User: The target is a YdhG-like domain-containing protein from Actinomycetes, possibly just one domain of it. Where does my 65-residue minibinder sit on it?

Target: MAENKTQPTSVDPREFIASVEHPTRRADGEVLLEFMEEVTGKPPVMWGPTIVGFDEYFYRYDSGHEGTAPMVGFSPRKARLSLYGIKEAPESAELLAKLGKHKTAVACVYVNKLADIDLEVLKELVRVGHRHYAEVLDQSAER

Starting binder: DEEEQEEEFEKKAKIALKLAKNGINSPGGIEFVKELLEDEDFSQFFLMHYGPANYALLDKFVAQQ

Predicted complex (target, then binder):
């Protein structure tokens, strides 16, 4: 069994979200907990202090480095929500153009609040991102 | 503090990518990136913020002989 170099924590994601001070970030976080679990069929898990992830994938690189990471997820930040795993699929760029108000970084997407975006578009972004990680990036079958 | 850790990781990530993309394979540069990839917290940060393709660039950089 391959060893996981990055491991999820045992902190309850629901307790974490309930503790978020900003009421908009907290309310949006509560929506995202149900939303991403429904879309992925996977329970929320904490990865580090603020990232809520859904499903995990195994990676192994030529140097021998291996581990696991979340497939998709989010983090409620002071001023915005960070969304993870929704830029990697071939379909993602076209869907992001329809998402509504957001900013992109190298691998993640920032939205100020869920009210600024079309949740049906986000649903598709999460669906295709999760599928891409599960079908293309996850190496669990080759462990 | 998570914001302070992320700022430190961001600085290191930019240096590591610059080294890997420019092919600067001095022993010190390779060791710097190798130690970063061995750090579980850094690896998680990097995969989430820069993605698996960029992680592969760092991995290839340190795997050179």
């Amino acid at each position: 069994m391959a060893e996981n170099k990055t491991q999820p924590t045992s902190v309850d994601p629901r307790e974490f979200i309930a503790s978020v001070e900003h009421p908009t970030r907290r309310a949006d976080g509560e929506v995202l907990l149900e939303f991403m679990e429904e879309v992925t069929g996977k329970p929320p898990v904490m990865w580090g202090p603020t990232i809520v992830g859904f499903d995990e994938y195994f990676y192994r690189y030529d140097s021998g480095h291996e581990g696991t990471a979340p497939m998709v997820g989010f983090s409620p930040r002071k001023a915005r929500l960070s969304l993870y795993g929704i830029k990697e699929a071939p379909e993602s760029a076209e869907l992001l153009a329809k998402l509504g108000k957001h900013k992109t970084a190298v691998a993640c997407v920032y939205v100020n609040k869920l009210a600024d975006i079309d949740l049906e578009v986000l649903k598709e972004l999460v669906r295709v991102g999760h599928r891409h990680y599960a079908e293309v990036l996850d190496q669990s079958a080759e462990r | 503090d998570e914001e302070e850790q992320e700022e430190e990781f961001e600085k290191k990530a930019k240096i590591a990518l610059k080294l890997a993309k420019n092919g600067i394979n001095s022993p010190g540069g390779i060791e710097f990136v190798k130690e970063l990839l061995e750090d579980e917290d850094f690896s998680q940060f990097f995969l989430m913020h820069y993605g698996p393709a960029n992680y592969a660039l760092l991995d290839k950089f340190v795997a050179q002989q």

Reply: It spans an aromatic and aliphatic surface bordered by loops. Binder helix 3 lies across target W47, I51, Y59, P70, Y84 and V106. Helix 4 meets target Y61 and the loop carrying D62 and S63, helix 2 touches target H65, and the glutamates of helix 1 pair with target R77. All structures and effects on binding described here come from computation, not experiment.

User: With that design as the baseline, what does L47F+A56I+V62Q do?

Reply: This mutant is computed to be unfavorable. In the baseline, binder L47 rests on target Y59, A56 sits against target Y61, and V62 grazes target S63. Larger side chains might crowd those tyrosines, but the mutant has no reliable pose to show it.

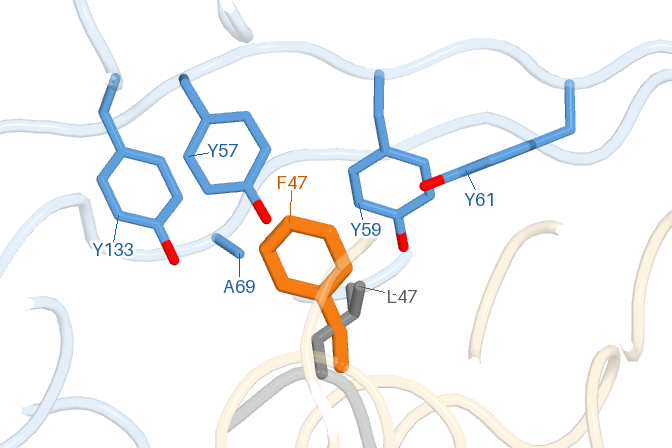
L47F overlaid on the baseline pose, with the old side chain gray, the new one orange, and target residues including Y57, Y59 and Y61 blue. In every panel, a dashed line is a polar contact in that particular model; the text follows the consensus of the predictions, so the two can differ.

User: What about E40Q+Y55K?

Reply: The modelled interaction is about unchanged, so the baseline stays. Binder Q40 only brushes target K5 and loses the backbone hydrogen bond to T6, while K55 lies on target Y61 as the tyrosine did. Hydrogen bonds to target Y61 and the D62 and S63 backbone disappear, perhaps offset by a new one from binder D59 to target H65.

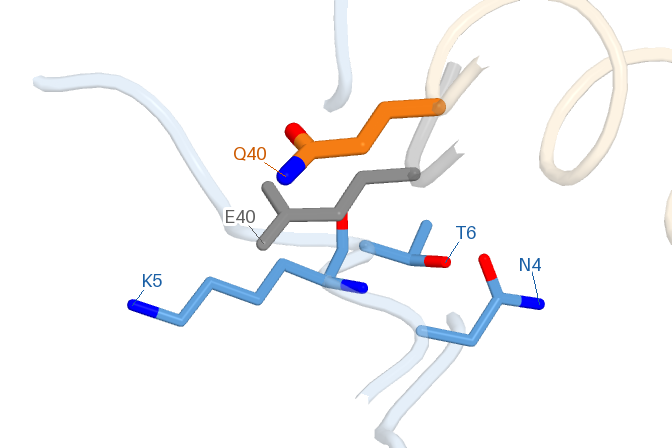
E40Q beside target N4, K5 and T6.

User: How does E2N+E40I+L47Y fare?

Reply: It is expected to be a weaker binder. The swaps remove the charge that binder E2 pairs with target R77 and alter the residues resting on target K5 and Y59. The mutant cannot be placed with confidence, so the cause stays open.

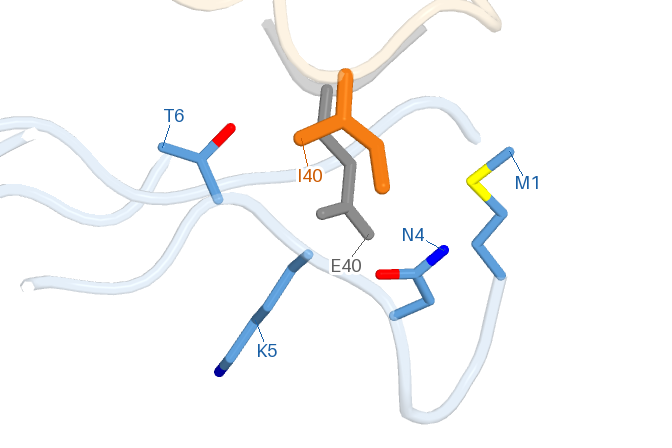
E40I near target M1, N4, K5 and T6.

User: And E2V+Y50F?

Reply: The modelled interaction gets stronger, and this becomes the baseline. Binder V2 stays against target P49 but gives up the hydrogen bond to T50 and the salt bridge to R77. Binder F50 covers target V106 just as the tyrosine did. Less polar side chains plausibly suit these nonpolar partners, though neither swap is isolated.

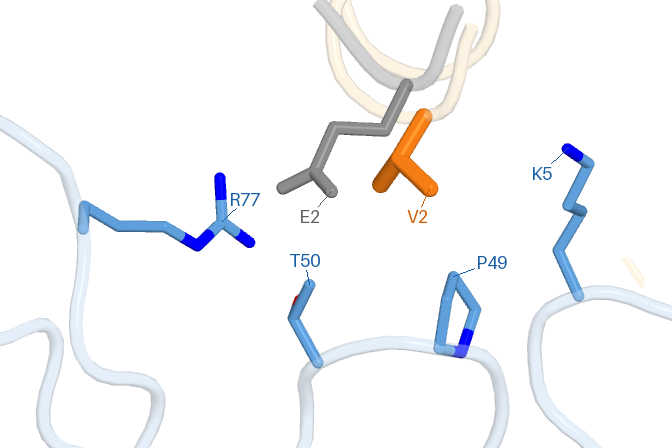
E2V with target K5, P49, T50 and R77.

User: What happens with Q5E+D59K?

Reply: That pair is computed to be strongly unfavorable. Binder position 5 has no lasting target contact either way. D59 hydrogen-bonds to target S63 and to the backbone of D62 and S63, whereas lysine loses those bonds and lies along target Y61 and H65. Although the swap removes a like charge near target D62, the short aspartate's fit to the loop seems to matter more.

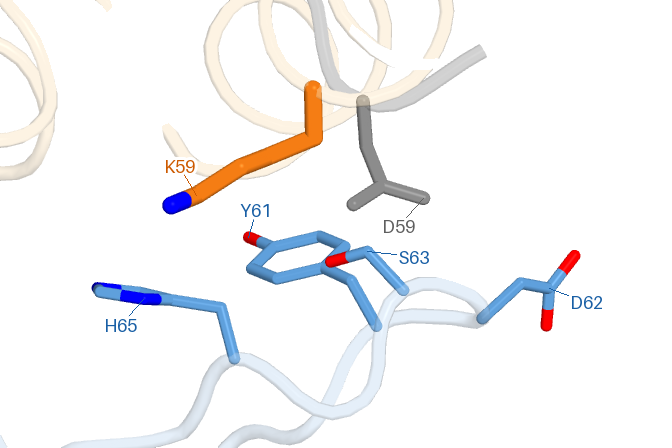
D59K among target Y61, D62, S63 and H65.

User: What does H49S+F50Q give?

Reply: A much weaker binder is expected. Binder S49 keeps the main-chain hydrogen bond with target A107 but loses the histidine's contact with Y84. Binder Q50 still meets target V106, but a polar amide is probably a poor substitute for a ring against valine.

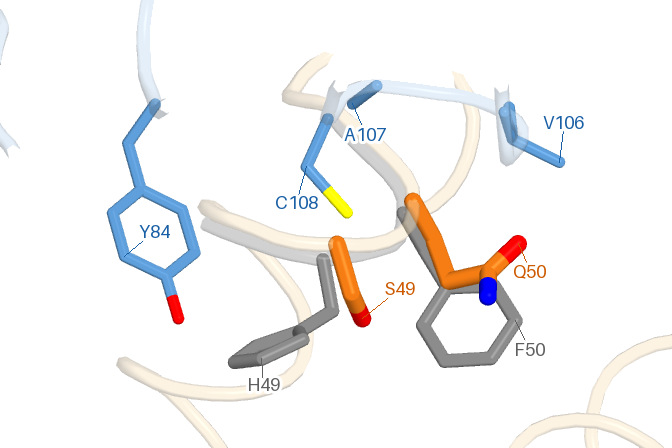
H49S+F50Q with target Y84, V106, A107 and C108.

User: How about E6K+D59A?

Reply: The modelled interaction gets far weaker. No dependable pose emerges, but E6K puts a positive charge where the binder had a salt bridge to target R77, and alanine lacks the carboxylate that engaged the target's D62 and S63 loop. Either could be costly.

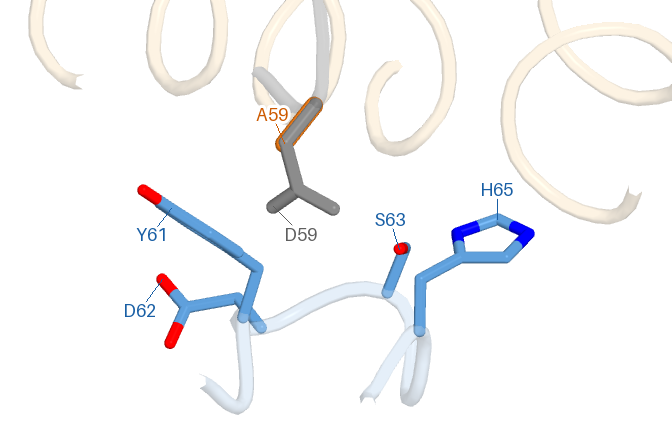
D59A superimposed on the baseline pose, near target Y61, D62, S63 and H65.

User: And S43F+V62T?

Reply: This one is computed to be unfavorable. Binder S43 hardly reaches target Y59, while F43 presses on both Y59 and H65. However, binder L37 and E38 lose their hold on that histidine, and T62 no longer grazes target S63. The new ring may displace as much as it adds.

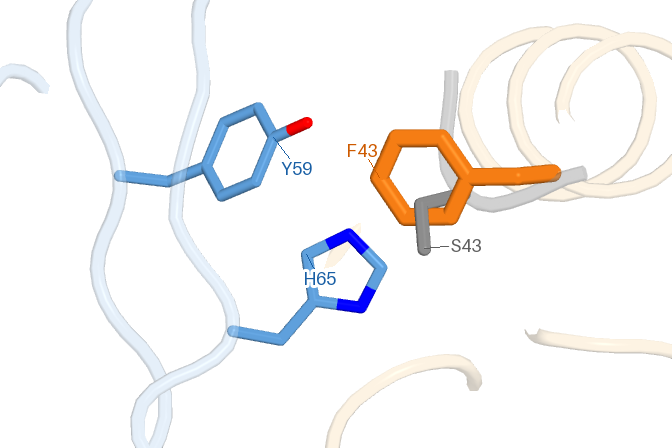
S43F beside target Y59 and H65.

User: What about D41T+S43V+A63V?

Reply: This one is computed to be favorable and is carried forward. Binder V63 reaches target D62 as well as S63, V43 still only skims target Y59, and T41 loses a faint contact with target K5 and T6. Elsewhere, binder E3 settles against target K78, and the P52 backbone regains a hydrogen bond to target Y61. Fuller coverage of the loop may help, but the credit belongs to the set.

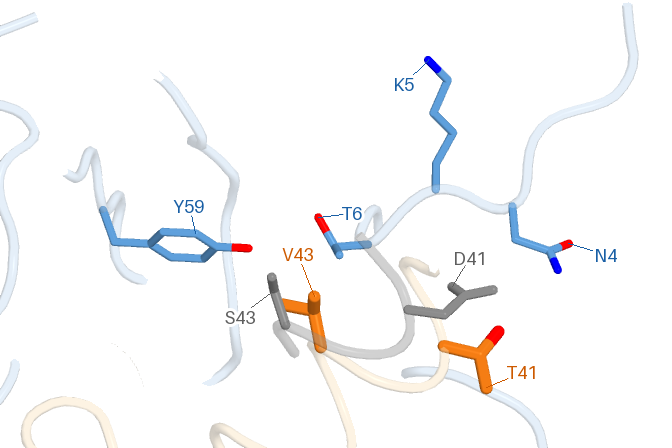
D41T+S43V with target N4, K5, T6 and Y59.

User: How does M48I+Y55F+D59W compare?

Reply: It is expected to be a far weaker binder. Binder I48 adds target I51 to the methionine's contacts with P70 and Y84, F55 adds target Y59, and W59 spreads over target Y61, S63 and H65. The aspartate's hydrogen bonds vanish, though, suggesting that extra nonpolar contact cannot replace them.

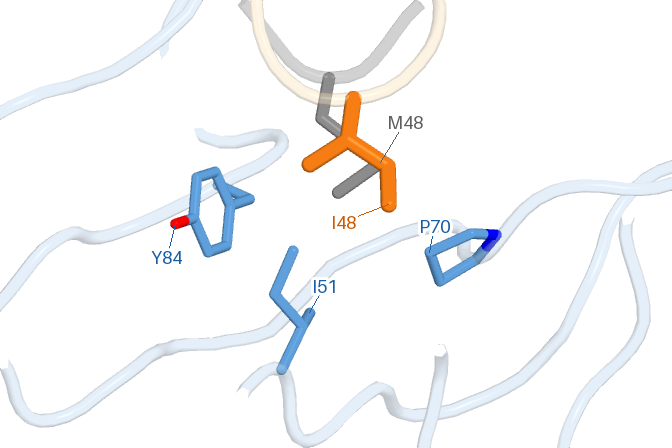
M48I against target I51, P70 and Y84.

User: What is the effect of E3R+E6K+E40L?

Reply: The modelled interaction weakens sharply, leaving no trustworthy pose. Binder E3 and E6 face target K78 and R77, so reversing both charges probably brings repulsion. The mutant also replaces binder E40, which hydrogen-bonds to the backbone of target K5 and T6.

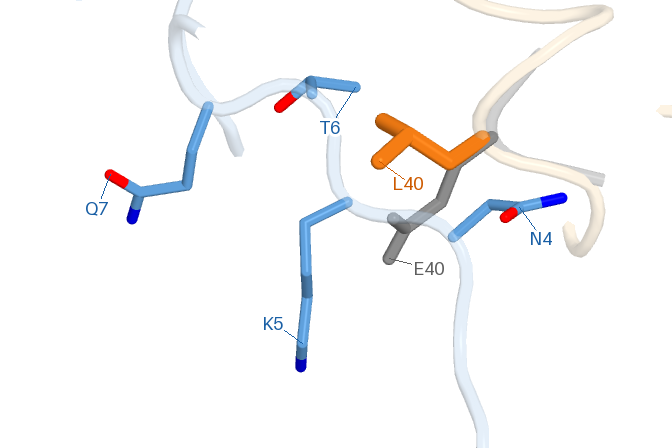
E40L laid over the baseline pose, near target N4, K5, T6 and Q7.

User: And E40P+Q44L+H49N?

Reply: A stronger binder is expected, and it becomes the baseline. Binder L44 trades the glutamine's hydrogen bond to the target W47 backbone for purely nonpolar contact with that tryptophan, a plausible match for leucine. P40 stays on target K5 without the glutamate's hydrogen bonds, and binder V43 now meets target T6. N49 keeps the main-chain bond with target A107 but leaves Y84 and C108. The contacts alone don't show which swap helps.

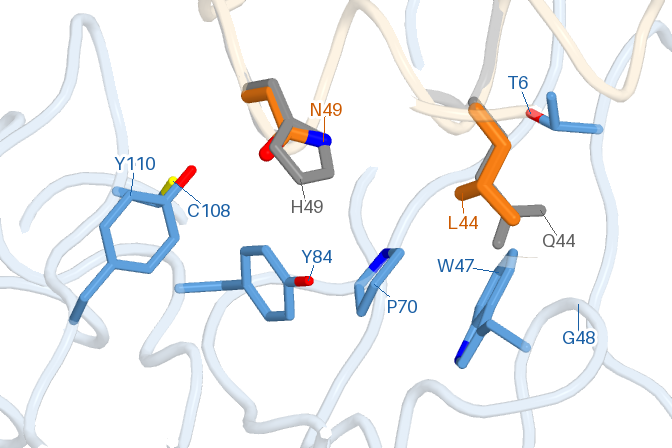
Q44L+H49N with target residues including W47, Y84 and C108.

User: What does G29A+Y55F do?

Reply: It is computed to be roughly neutral and is not kept. Binder position 29 makes no steady contact in either form, and F55 rests on target Y61 as Y55 does, so the hydroxyl appears dispensable.

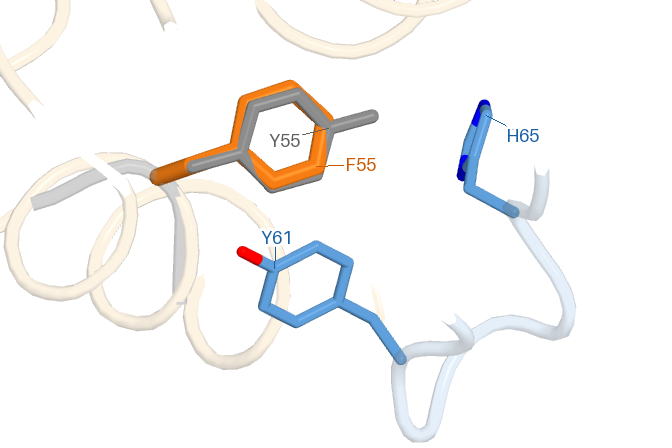
Y55F beside target Y61 and H65.

User: How about D1M+F50K+Y55P?

Reply: The combination is computed to be highly unfavorable, and its placement is uncertain. Binder D1 only brushes target K78, but F50 and Y55 cover target V106 and Y61. Lysine would bring charge to a nonpolar contact, and proline could distort helix 4.

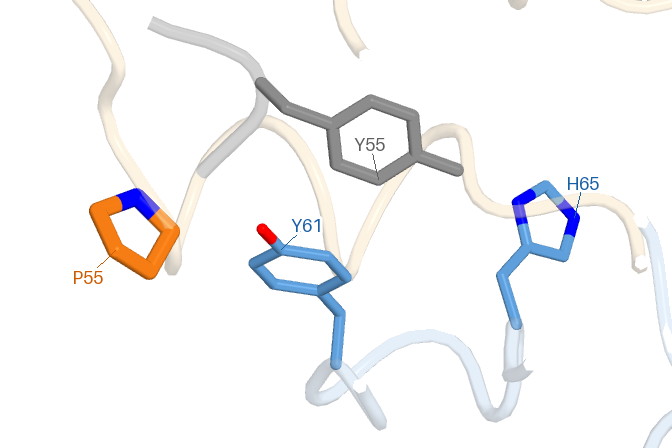
Y55P overlaid on the baseline pose, with target Y61 and H65.

User: What comes of P40I+L44K+L47G?

Reply: The modelled interaction gets much weaker. With no credible pose, the explanation rests on the baseline, where binder P40, L44 and L47 lie against target K5, W47 and Y59, respectively. Lysine makes one nonpolar contact charged, while glycine removes another and may loosen helix 3.

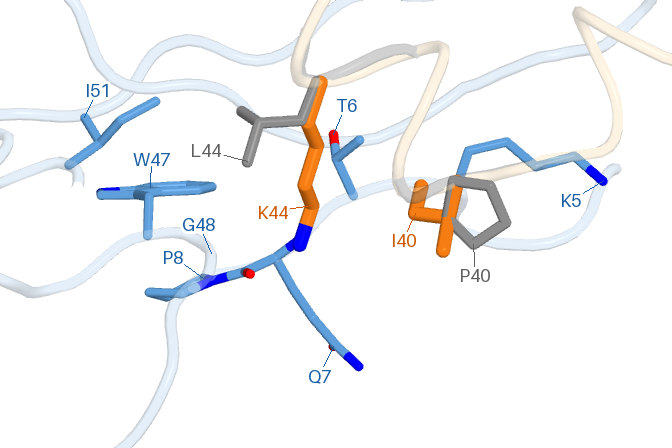
P40I+L44K superimposed on the baseline pose, near target residues including K5, T6 and W47.

User: And V2E+E3D+D59R?

Reply: This mutant is expected to be a weaker binder. Binder E2 adds contact with target T50 and a backbone hydrogen bond to R77, and D3 preserves the salt bridge that E3 makes to that arginine. R59 hydrogen-bonds to target H65 instead of D62 and S63, which is the likelier source of the loss.

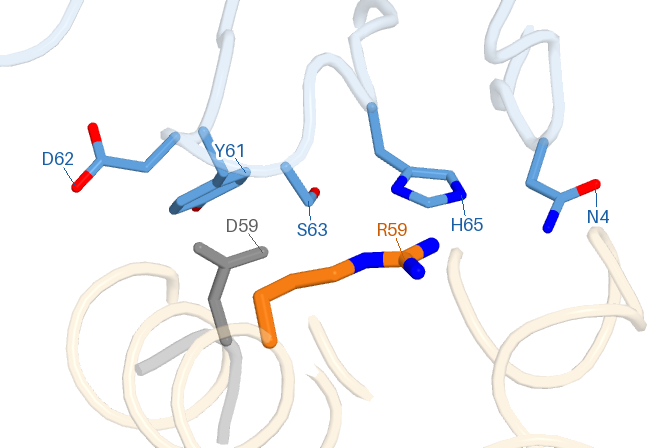
D59R with target residues including Y61, D62, S63 and H65.

User: What about L37S+L47F+D59Y?

Reply: It is computed to be very unfavorable. Binder S37 lets go of target H65, and Y59 touches target S63 and H65 without the aspartate's hydrogen bonds. F47 reaches target Y57 and A69 as well as target Y59, but the whole binder shifts, pulling N49 from target A107 and F50 from target V106. The larger rings may not fit the original arrangement.

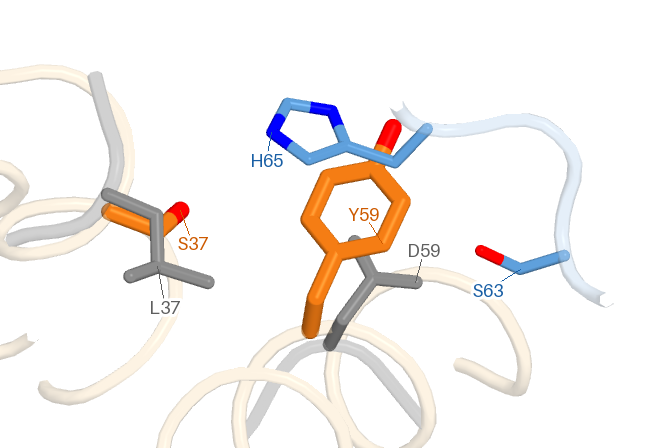
L37S+D59Y near target S63 and H65, with the baseline binder laid onto the mutant's pose.

User: How does E3Y+F50T+D59Q fare?

Reply: The modelled interaction becomes far weaker. Binder Y3 lies on target R77 and K78 but forfeits the salt bridge and hydrogen bond. T50 scarcely reaches target V106, which the ring covered, and Q59 bonds to target H65 rather than D62 and S63. Each loss may contribute.

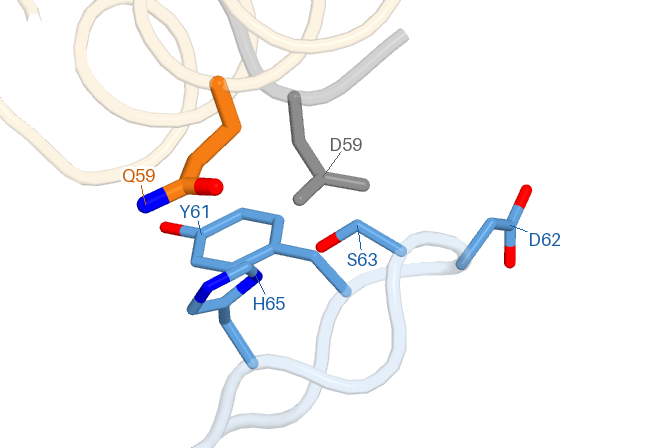
D59Q among target Y61, D62, S63 and H65.

User: And F45Y+Y55F?

Reply: Predicted binding stays about level, so the baseline holds. Binder position 45 has no stable target contact with either ring, and F55 keeps its place on target Y61. New backbone hydrogen bonds from binder L37 to target H65 and from E38 to target N4 bring no clear benefit.

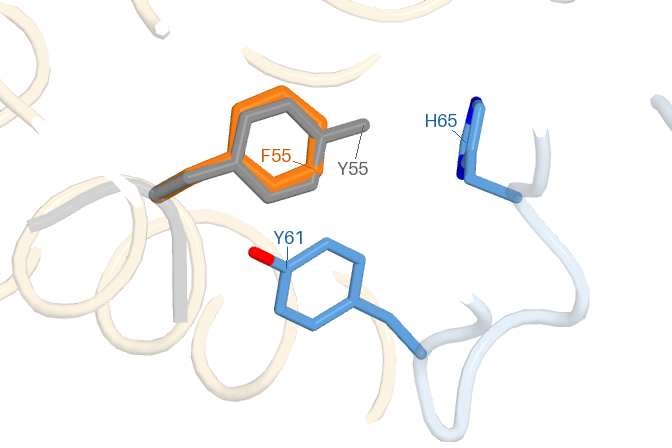
Y55F next to target Y61 and H65.

User: Which design is best overall?

Reply: The one carrying E2V+E40P+D41T+S43V+Q44L+H49N+Y50F+A63V. It is expected to be a much stronger binder than the start, and its interface is predicted with confidence.

Final binder: DVEEQEEEFEKKAKIALKLAKNGINSPGGIEFVKELLEDPTFVLFFLMNFGPANYALLDKFVVQQ

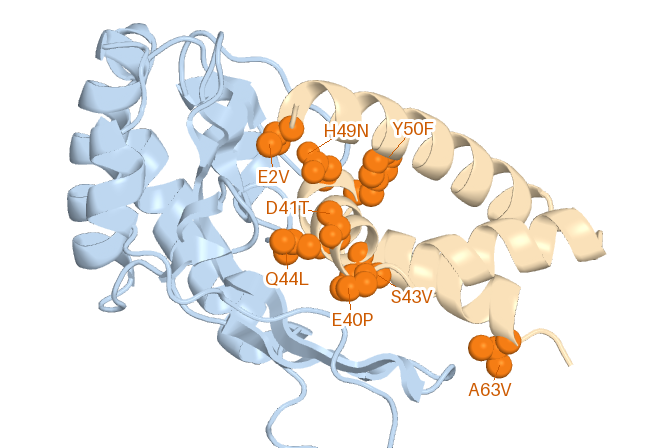
The final complex, with the target pale blue, the binder pale orange, and side chains that differ from the start as orange spheres.

User: So what does this target want from a binder?

Reply: The swaps come in groups, so preferences at single positions are inferences. The predictions favor a nonpolar face on helix 3: binder L44 on target W47, L47 on target Y59, M48 among target I51, P70 and Y84, and F50 on target V106. Binder position 49 holds target A107 through its backbone, a bond that histidine, asparagine and serine can all supply.

Around that core, they favor acids at binder positions 3 and 6 facing target R77, and aspartate at 59 to hydrogen-bond with the target's D62 and S63 loop. Every mutant replacing that aspartate is computed to be unfavorable. Compact nonpolar residues suit the edges, with binder V2 on target P49, P40 on target K5, V43 on target T6 and V63 on target S63. Binder position 55 accepts tyrosine, phenylalanine or lysine against target Y61.

On the binder, the predictions argue against positive charge at 3 and 6, aromatic rings or glycine at 47, a polar or charged replacement for the ring at 50, and proline at 55. They also discourage added bulk that gains contact at the cost of the hydrogen bonds to the target's loop.